The starting design is a 64-residue helical minibinder against a RecJ OB domain-containing protein from a marine sediment metagenome.

Target sequence: MICLVKDLSEILKLAKLEGEQKRAEDIVGLPIIIESFTVHKSKLYDSDFLNVQGIDDYGKKFWFNIGSQPVIETLKSIEGSLPVRCKLEKRTGDKGFDYYILVSAKPSAQGE

Starting binder: SYSDDEVIKIAIAILMGKDASDEEKLRIGRLLARKAKRGNKEAKMLLGAFIDYYPNIMLPLFNQ

Co-folded model of the target and the binder:
Amino acid sequence: MICLVKDLSEILKLAKLEGEQKRAEDIVGLPIIIESFTVHKSKLYDSDFLNVQGIDDYGKKFWFNIGSQPVIETLKSIEGSLPVRCKLEKRTGDKGFDYYILVSAKPSAQGE
Amino acid sequence: SYSDDEVIKIAIAILMGKDASDEEKLRIGRLLARKAKRGNKEAKMLLGAFIDYYPNIMLPLFNQ
């Protein structure tokens, strides 16, 4: 049973987020720096999303939530290398719905 | 009860613009989460999309 009283560690993680909360949709296609993230996991459903601390292309801090599995997998795999300059992009799946991935902030050398 | 294929079709339709209440979106989100826990990879991807596009609606999945 989920308790209404939050643990101190949850409060401390939220208190460390700096800047405006943005949606992934608001930052797609823009170069950003990702500094850190925290994992929010549902014990009941074994699912997660991340709170991500970032810096925008003007040097201002912002944060966002992300549930896209490719992004979560990438960030977990590179956690020890943060901060990292990157970009969110949309991809269309085989069934027609969009999802996010994390890619290099550099323009593609092949712009097809 | 809905099969995996039925839940997936409904979830995709909602993401593609089918009109659905907040309550229906959360219900589908819970079904996606259950299917994902059981190993359905497409449901896992769709749940991630629901979290991204309906973040306030999906919060109860993580607080309950």

Binder helix 1 lays I12, L15 and M16 against the target's K95 to F97 stretch, and helix 2 gathers A33, R34 and K37 around target Y45. Helix 3 contributes a salt bridge from E42 to target K95 and hydrogen bonds from D52 to the backbone of target G67 and S68. In helix 4, F62 rests on target S42, D48 and F49. These structures and every effect on binding below are computer predictions, not measurements.

The sequence containing G to D at position 48 is predicted to bind far more loosely than the start. Binder G48, in helix 3, just grazes target G67 and S68, and the mutant has no reliable docked structure. There is probably too little room for a charged side chain here.

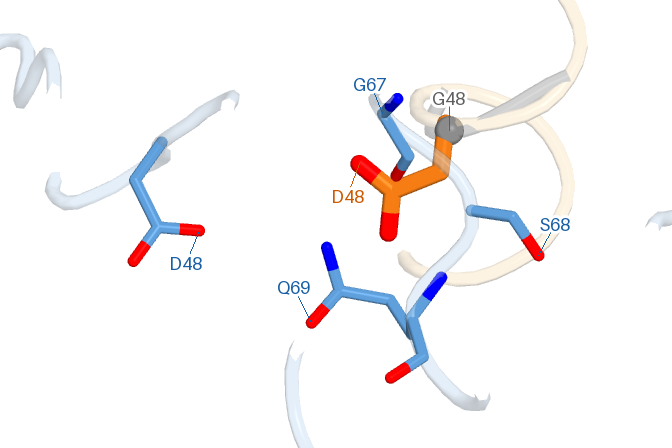
G to D at position 48 on the earlier pose, with the old residue gray, the new one orange and target D48, G67, S68 and Q69 blue. Each close-up shows one of several predicted models, with close polar atoms joined by dashes; the description keeps to bonds found in a majority of the models.

With R to K at position 30 plus G to D at position 48, computed affinity falls far below the start. Binder R30, in helix 2, only brushes target Y45, and lysine keeps its charge. No convincing complex forms, which the aspartate alone could explain.

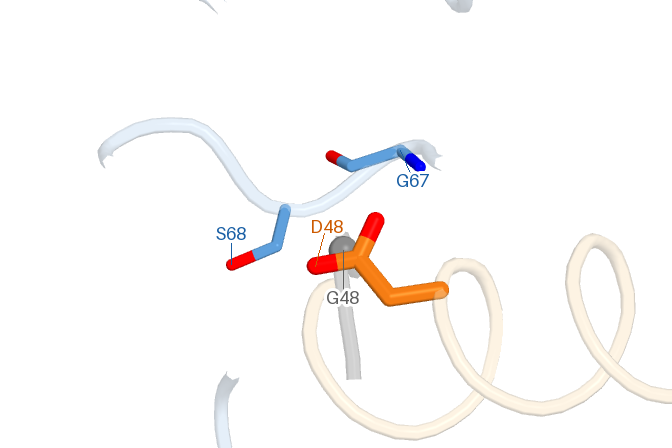
G to D at position 48, beside target G67 and S68.

Once G to Q at position 48 is introduced, binding is expected to decrease sharply. Glutamine is neutral, yet this mutant cannot be placed reliably either. That suggests size is the problem: glycine may let helix 3 approach target G67 and S68 closely.

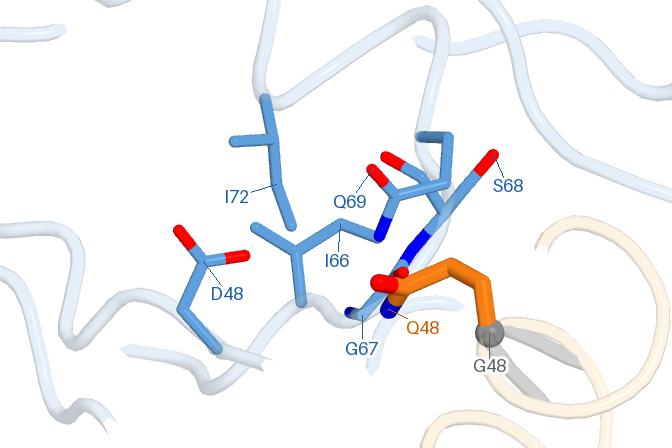
G to Q at position 48 on the earlier pose, near target I66, G67, S68 and Q69.

Checked in silico, L to I at position 15 looks like a big downgrade. Binder L15 lies against target F97, while the mutant's placement is uncertain. Isoleucine is similarly hydrophobic but branches closer to the backbone, which may suit the helix or the ring contact less well.

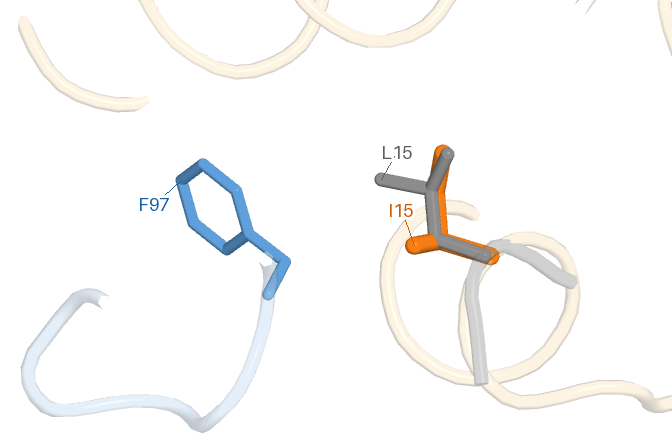
L to I at position 15, beside target F97.

Predicted binding after E to D at position 42 is stronger. Both acids rest against target K95 and form a salt bridge with it, while binder I51 loses contact with target F49 in the mutant. The shorter acid may hold the charge pair with less flexibility, though the contacts don't establish that. This mutant becomes the current lead.

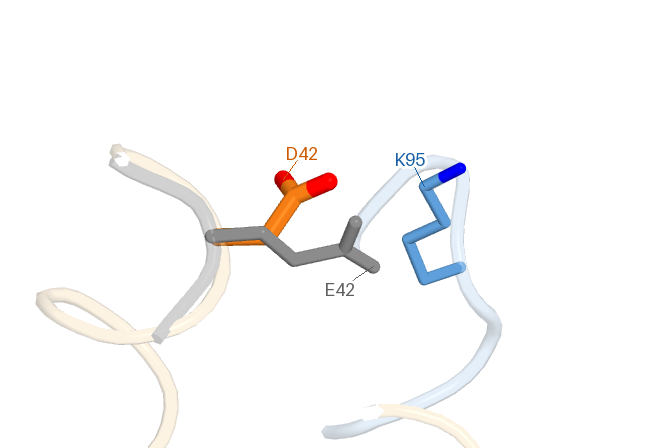
E to D at position 42, beside target K95.

The sequence containing F to L at position 62 is predicted to bind much more loosely than the current lead. The binder's ring covers target S42, D48 and F49, and with leucine no clear binding mode emerges. A smaller, nonplanar side chain probably cannot cover that strand surface.

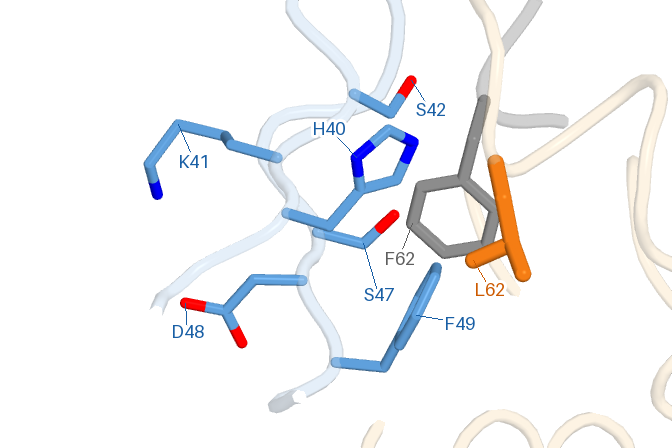
F to L at position 62 on the earlier pose, near target K41, S42, D48 and F49.

With I to M at position 12 and I to V at position 51, modelled affinity drops steeply. In the current lead, binder I12 meets target K95 and F97, and binder I51 meets target G67. The mutant docks unreliably. Valine may leave a gap, but the two effects can't be separated.

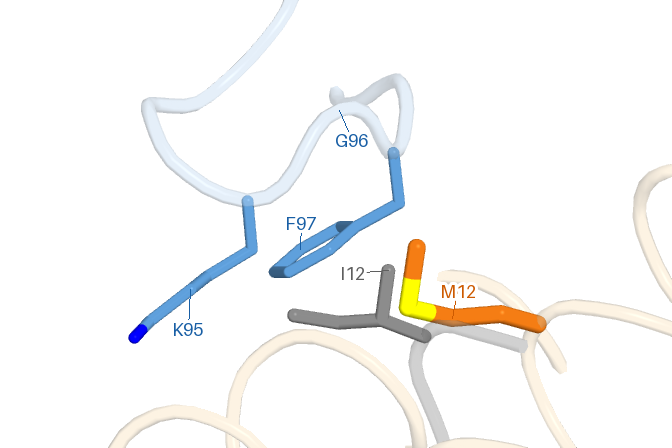
I to M at position 12, beside target K95, G96 and F97.

Once I to E at position 12 is made, binding is expected to fall far below the current lead. An acid could in principle pair with target K95, but no dependable complex appears. Replacing hydrophobic contact on target F97 with a charge is the likely cost.

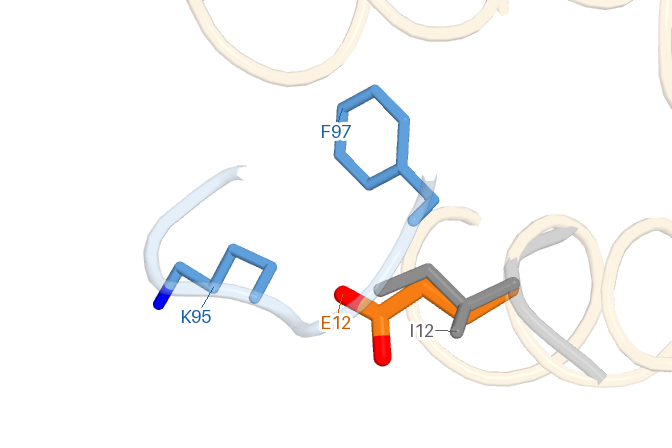
I to E at position 12 on the earlier pose, beside target K95 and F97.

Checked computationally, D to N at position 42 looks like a major downgrade. Asparagine has nearly the shape of aspartate but cannot form the salt bridge to target K95, and the binder's position becomes uncertain. Since both acids make that bridge, negative charge appears to matter here.

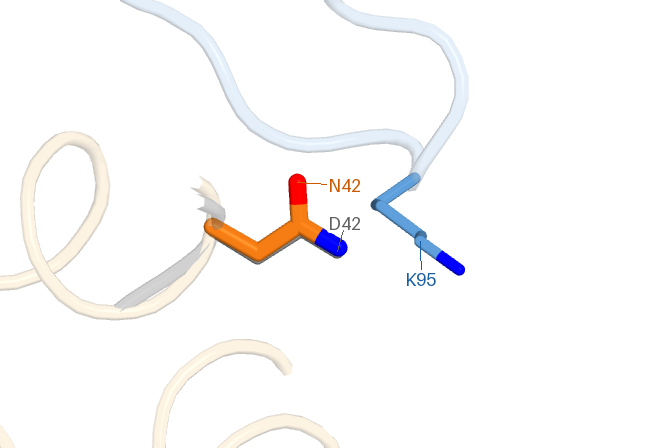
D to N at position 42 on the earlier pose, beside target K95.

Modelled binding after Y to K at position 53 is stronger. Binder Y53, in helix 3, skims target K90, D98 and Y100, whereas lysine makes no lasting contact. Binder D52 gains another hydrogen bond to target S68 and binder M45 reaches target Q69, while binder K37 loses a contact with target D46. Removing an underused ring may let the helix settle better. The current lead now carries D42 and K53.

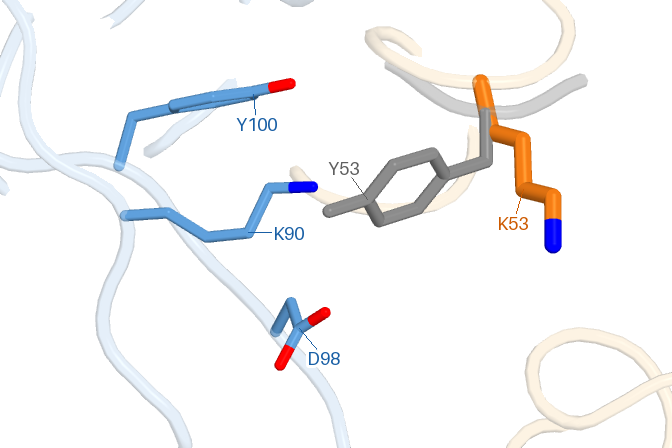
Y to K at position 53, near target K90, D98 and Y100.

The sequence containing I to M at position 12 and M to K at position 16 is predicted to bind more tightly. Binder position 12 shifts from target K95 and F97 to G96 and F97, and position 16 gives up its faint touch on target G96. Farther away, binder P55 now meets target R23 and N65, and binder N56 hydrogen bonds to target Q21. In exchange, binder L15 leaves target F97, and binder M45 leaves target Q69 and P70.

This looks like a reseating of the binder, and neither mutation can take sole credit. It also casts suspicion on the valine in the earlier M12 pair, although the background differs. Both mutations join the current lead.

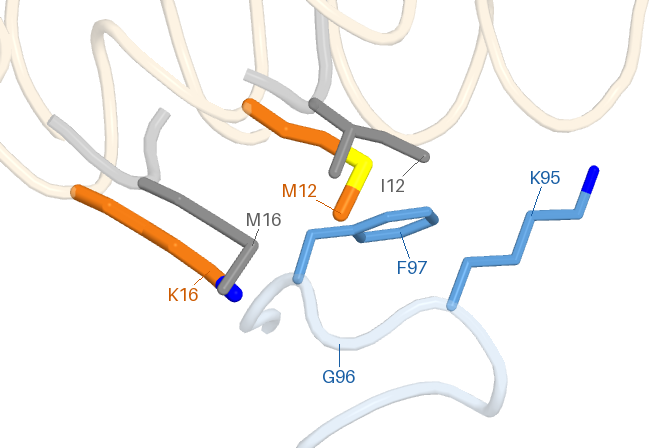
I to M at position 12 and M to K at position 16, beside target K95, G96 and F97.

With D to Y at position 52 and L to I at position 61, computed affinity is far lower, and the complex is poorly defined. Binder D52 hydrogen bonds to target G67 and S68, an arrangement a bulky tyrosine is unlikely to reproduce. Binder L61 lies on target Y45 and bonds through its backbone to target S42, so either mutation could be responsible.

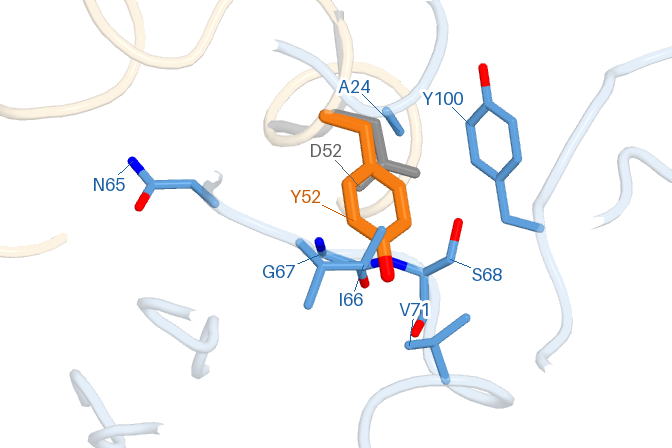
D to Y at position 52 on the earlier pose, near target N65, G67, S68 and Y100.

Once L to K at position 47 and L to H at position 59 are combined, binding is expected to decrease greatly. Binder L47 only grazes target S47, while binder L59 sits against target F49. The mutant finds no trustworthy placement. Making two leucines polar could disturb the aromatic contact, the binder's own packing, or both.

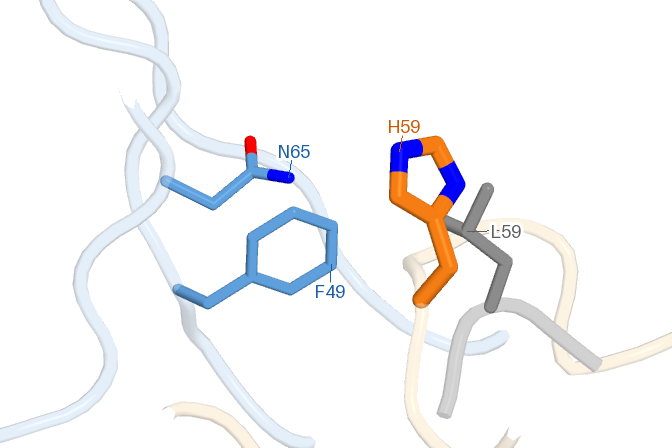
L to H at position 59, beside target F49 and N65.

Checked in silico, R to M at position 30 with M to L at position 45 looks like a downgrade. Binder position 30 brushes target Y45 either way. Binder M45 spans target F97 and Y99, but leucine reaches only F97. Lost reach is a plausible cause, though it is not tested alone.

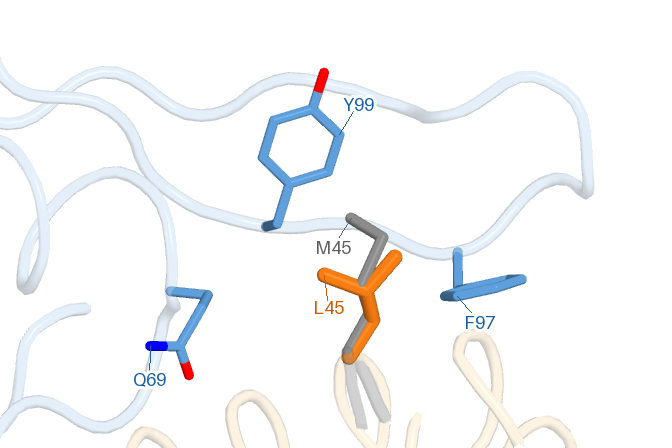
M to L at position 45, near target Q69, F97 and Y99.

Predicted binding after L to F at position 47 is about the same. The ring makes fuller contact with target S47, and binder R30 now rests on and hydrogen bonds to target Y45. The extra contacts bring no clear benefit, so the current lead keeps L47.

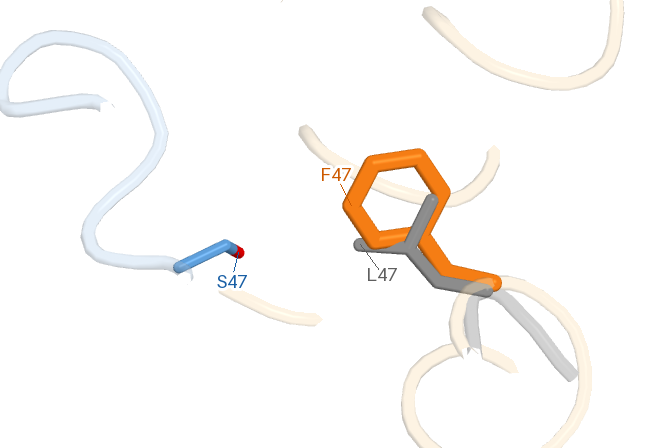
L to F at position 47, beside target S47.

The sequence containing N to S at position 56 is predicted to bind far more loosely. This helix 4 residue loses its hydrogen bond to target Q21, presumably because serine is too short. Binder M45 regains target Q69 and P70, and binder Q64 meets target L44, but these don't compensate.

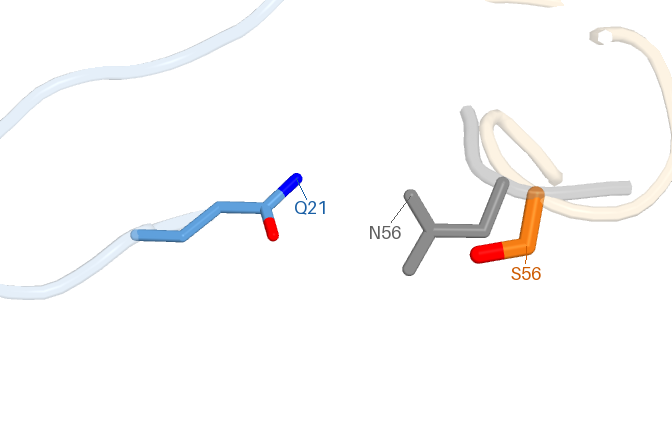
N to S at position 56, beside target Q21.

With K to Q at position 44 and L to T at position 46, modelled affinity decreases sharply. Two helix 3 contacts fade to glancing ones: binder position 44 on target Q69, and binder position 46 on target F97. Both replacements are shorter, and threonine is also a poorer helix former, so both may contribute.

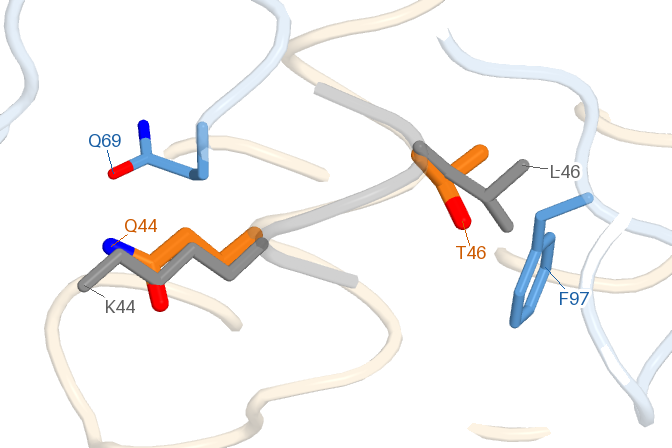
K to Q at position 44 and L to T at position 46, beside target Q69 and F97.

Once F to I at position 62 is made, binding is expected to drop a long way. The binder's ring contacts target K41, S42, S47, D48 and F49, whereas isoleucine meets target N65 instead. Binder K37 and L61 lose their hydrogen bonds to target L44 and S42, and binder L59 leaves target F49. Together with the leucine result, this suggests the ring seats the whole region.

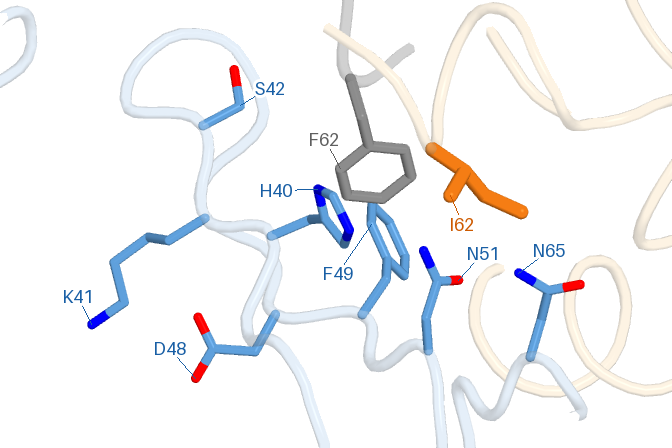
F to I at position 62, near target K41, S42, D48, F49 and N65.

Checked computationally, L to V at position 47 looks like a large downgrade. Valine lies against target Y45 instead of grazing S47. Binder R34 and K37 come off target Y45, K37's backbone partner switches from target L44 to K43, and binder A33 and K44 find new contacts on that loop. Since phenylalanine is tolerated, position 47 may need bulk to keep the loop aligned with the binder.

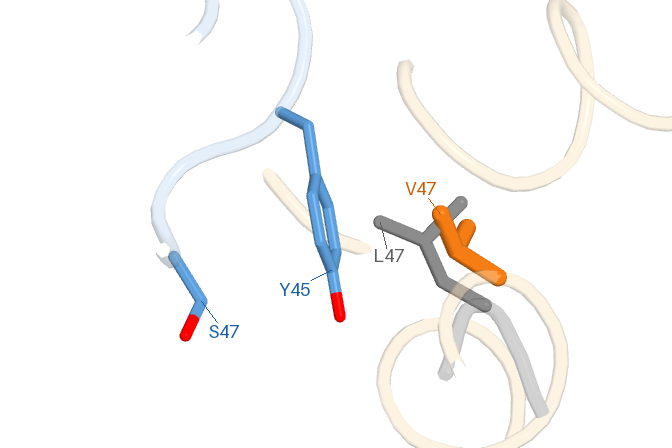
L to V at position 47, beside target Y45 and S47.

The best design overall carries M12, K16, D42 and K53. It is predicted to bind far better than the start, with a confidently modelled interface.

Final binder: SYSDDEVIKIAMAILKGKDASDEEKLRIGRLLARKAKRGNKDAKMLLGAFIDKYPNIMLPLFNQ

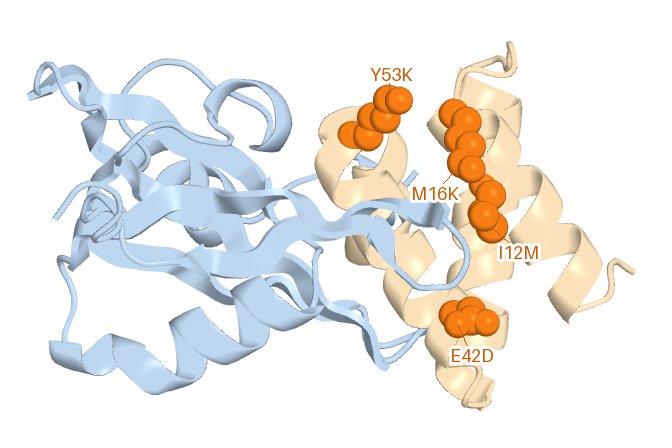
The whole final complex, with the target pale blue, the binder pale orange and side chains that differ from the start as orange spheres.

The predictions favor hydrophobic cover for the target's aromatic residues: binder M12, M45 and L46 on target F97, binder I51, L59 and an aromatic F62 on target F49, and binder A33 and L61 alongside R34 and K37 on target Y45. They also favor well-placed polar groups, namely a short acid at binder position 42 for target K95, binder D52 for target G67 and S68, and binder N56 for target Q21. The evidence is most direct for positions 42, 56 and 62, while several others rest on paired mutations or contacts alone.

Elsewhere on the binder, they favor glycine at 48, leucine or phenylalanine at 47, leucine over isoleucine at 15, and lysine over tyrosine at 53. They argue against an acid at 12, a neutral amide at 42, a shorter residue at 47 or 56, added bulk at 48, and an aliphatic substitute for the ring at 62.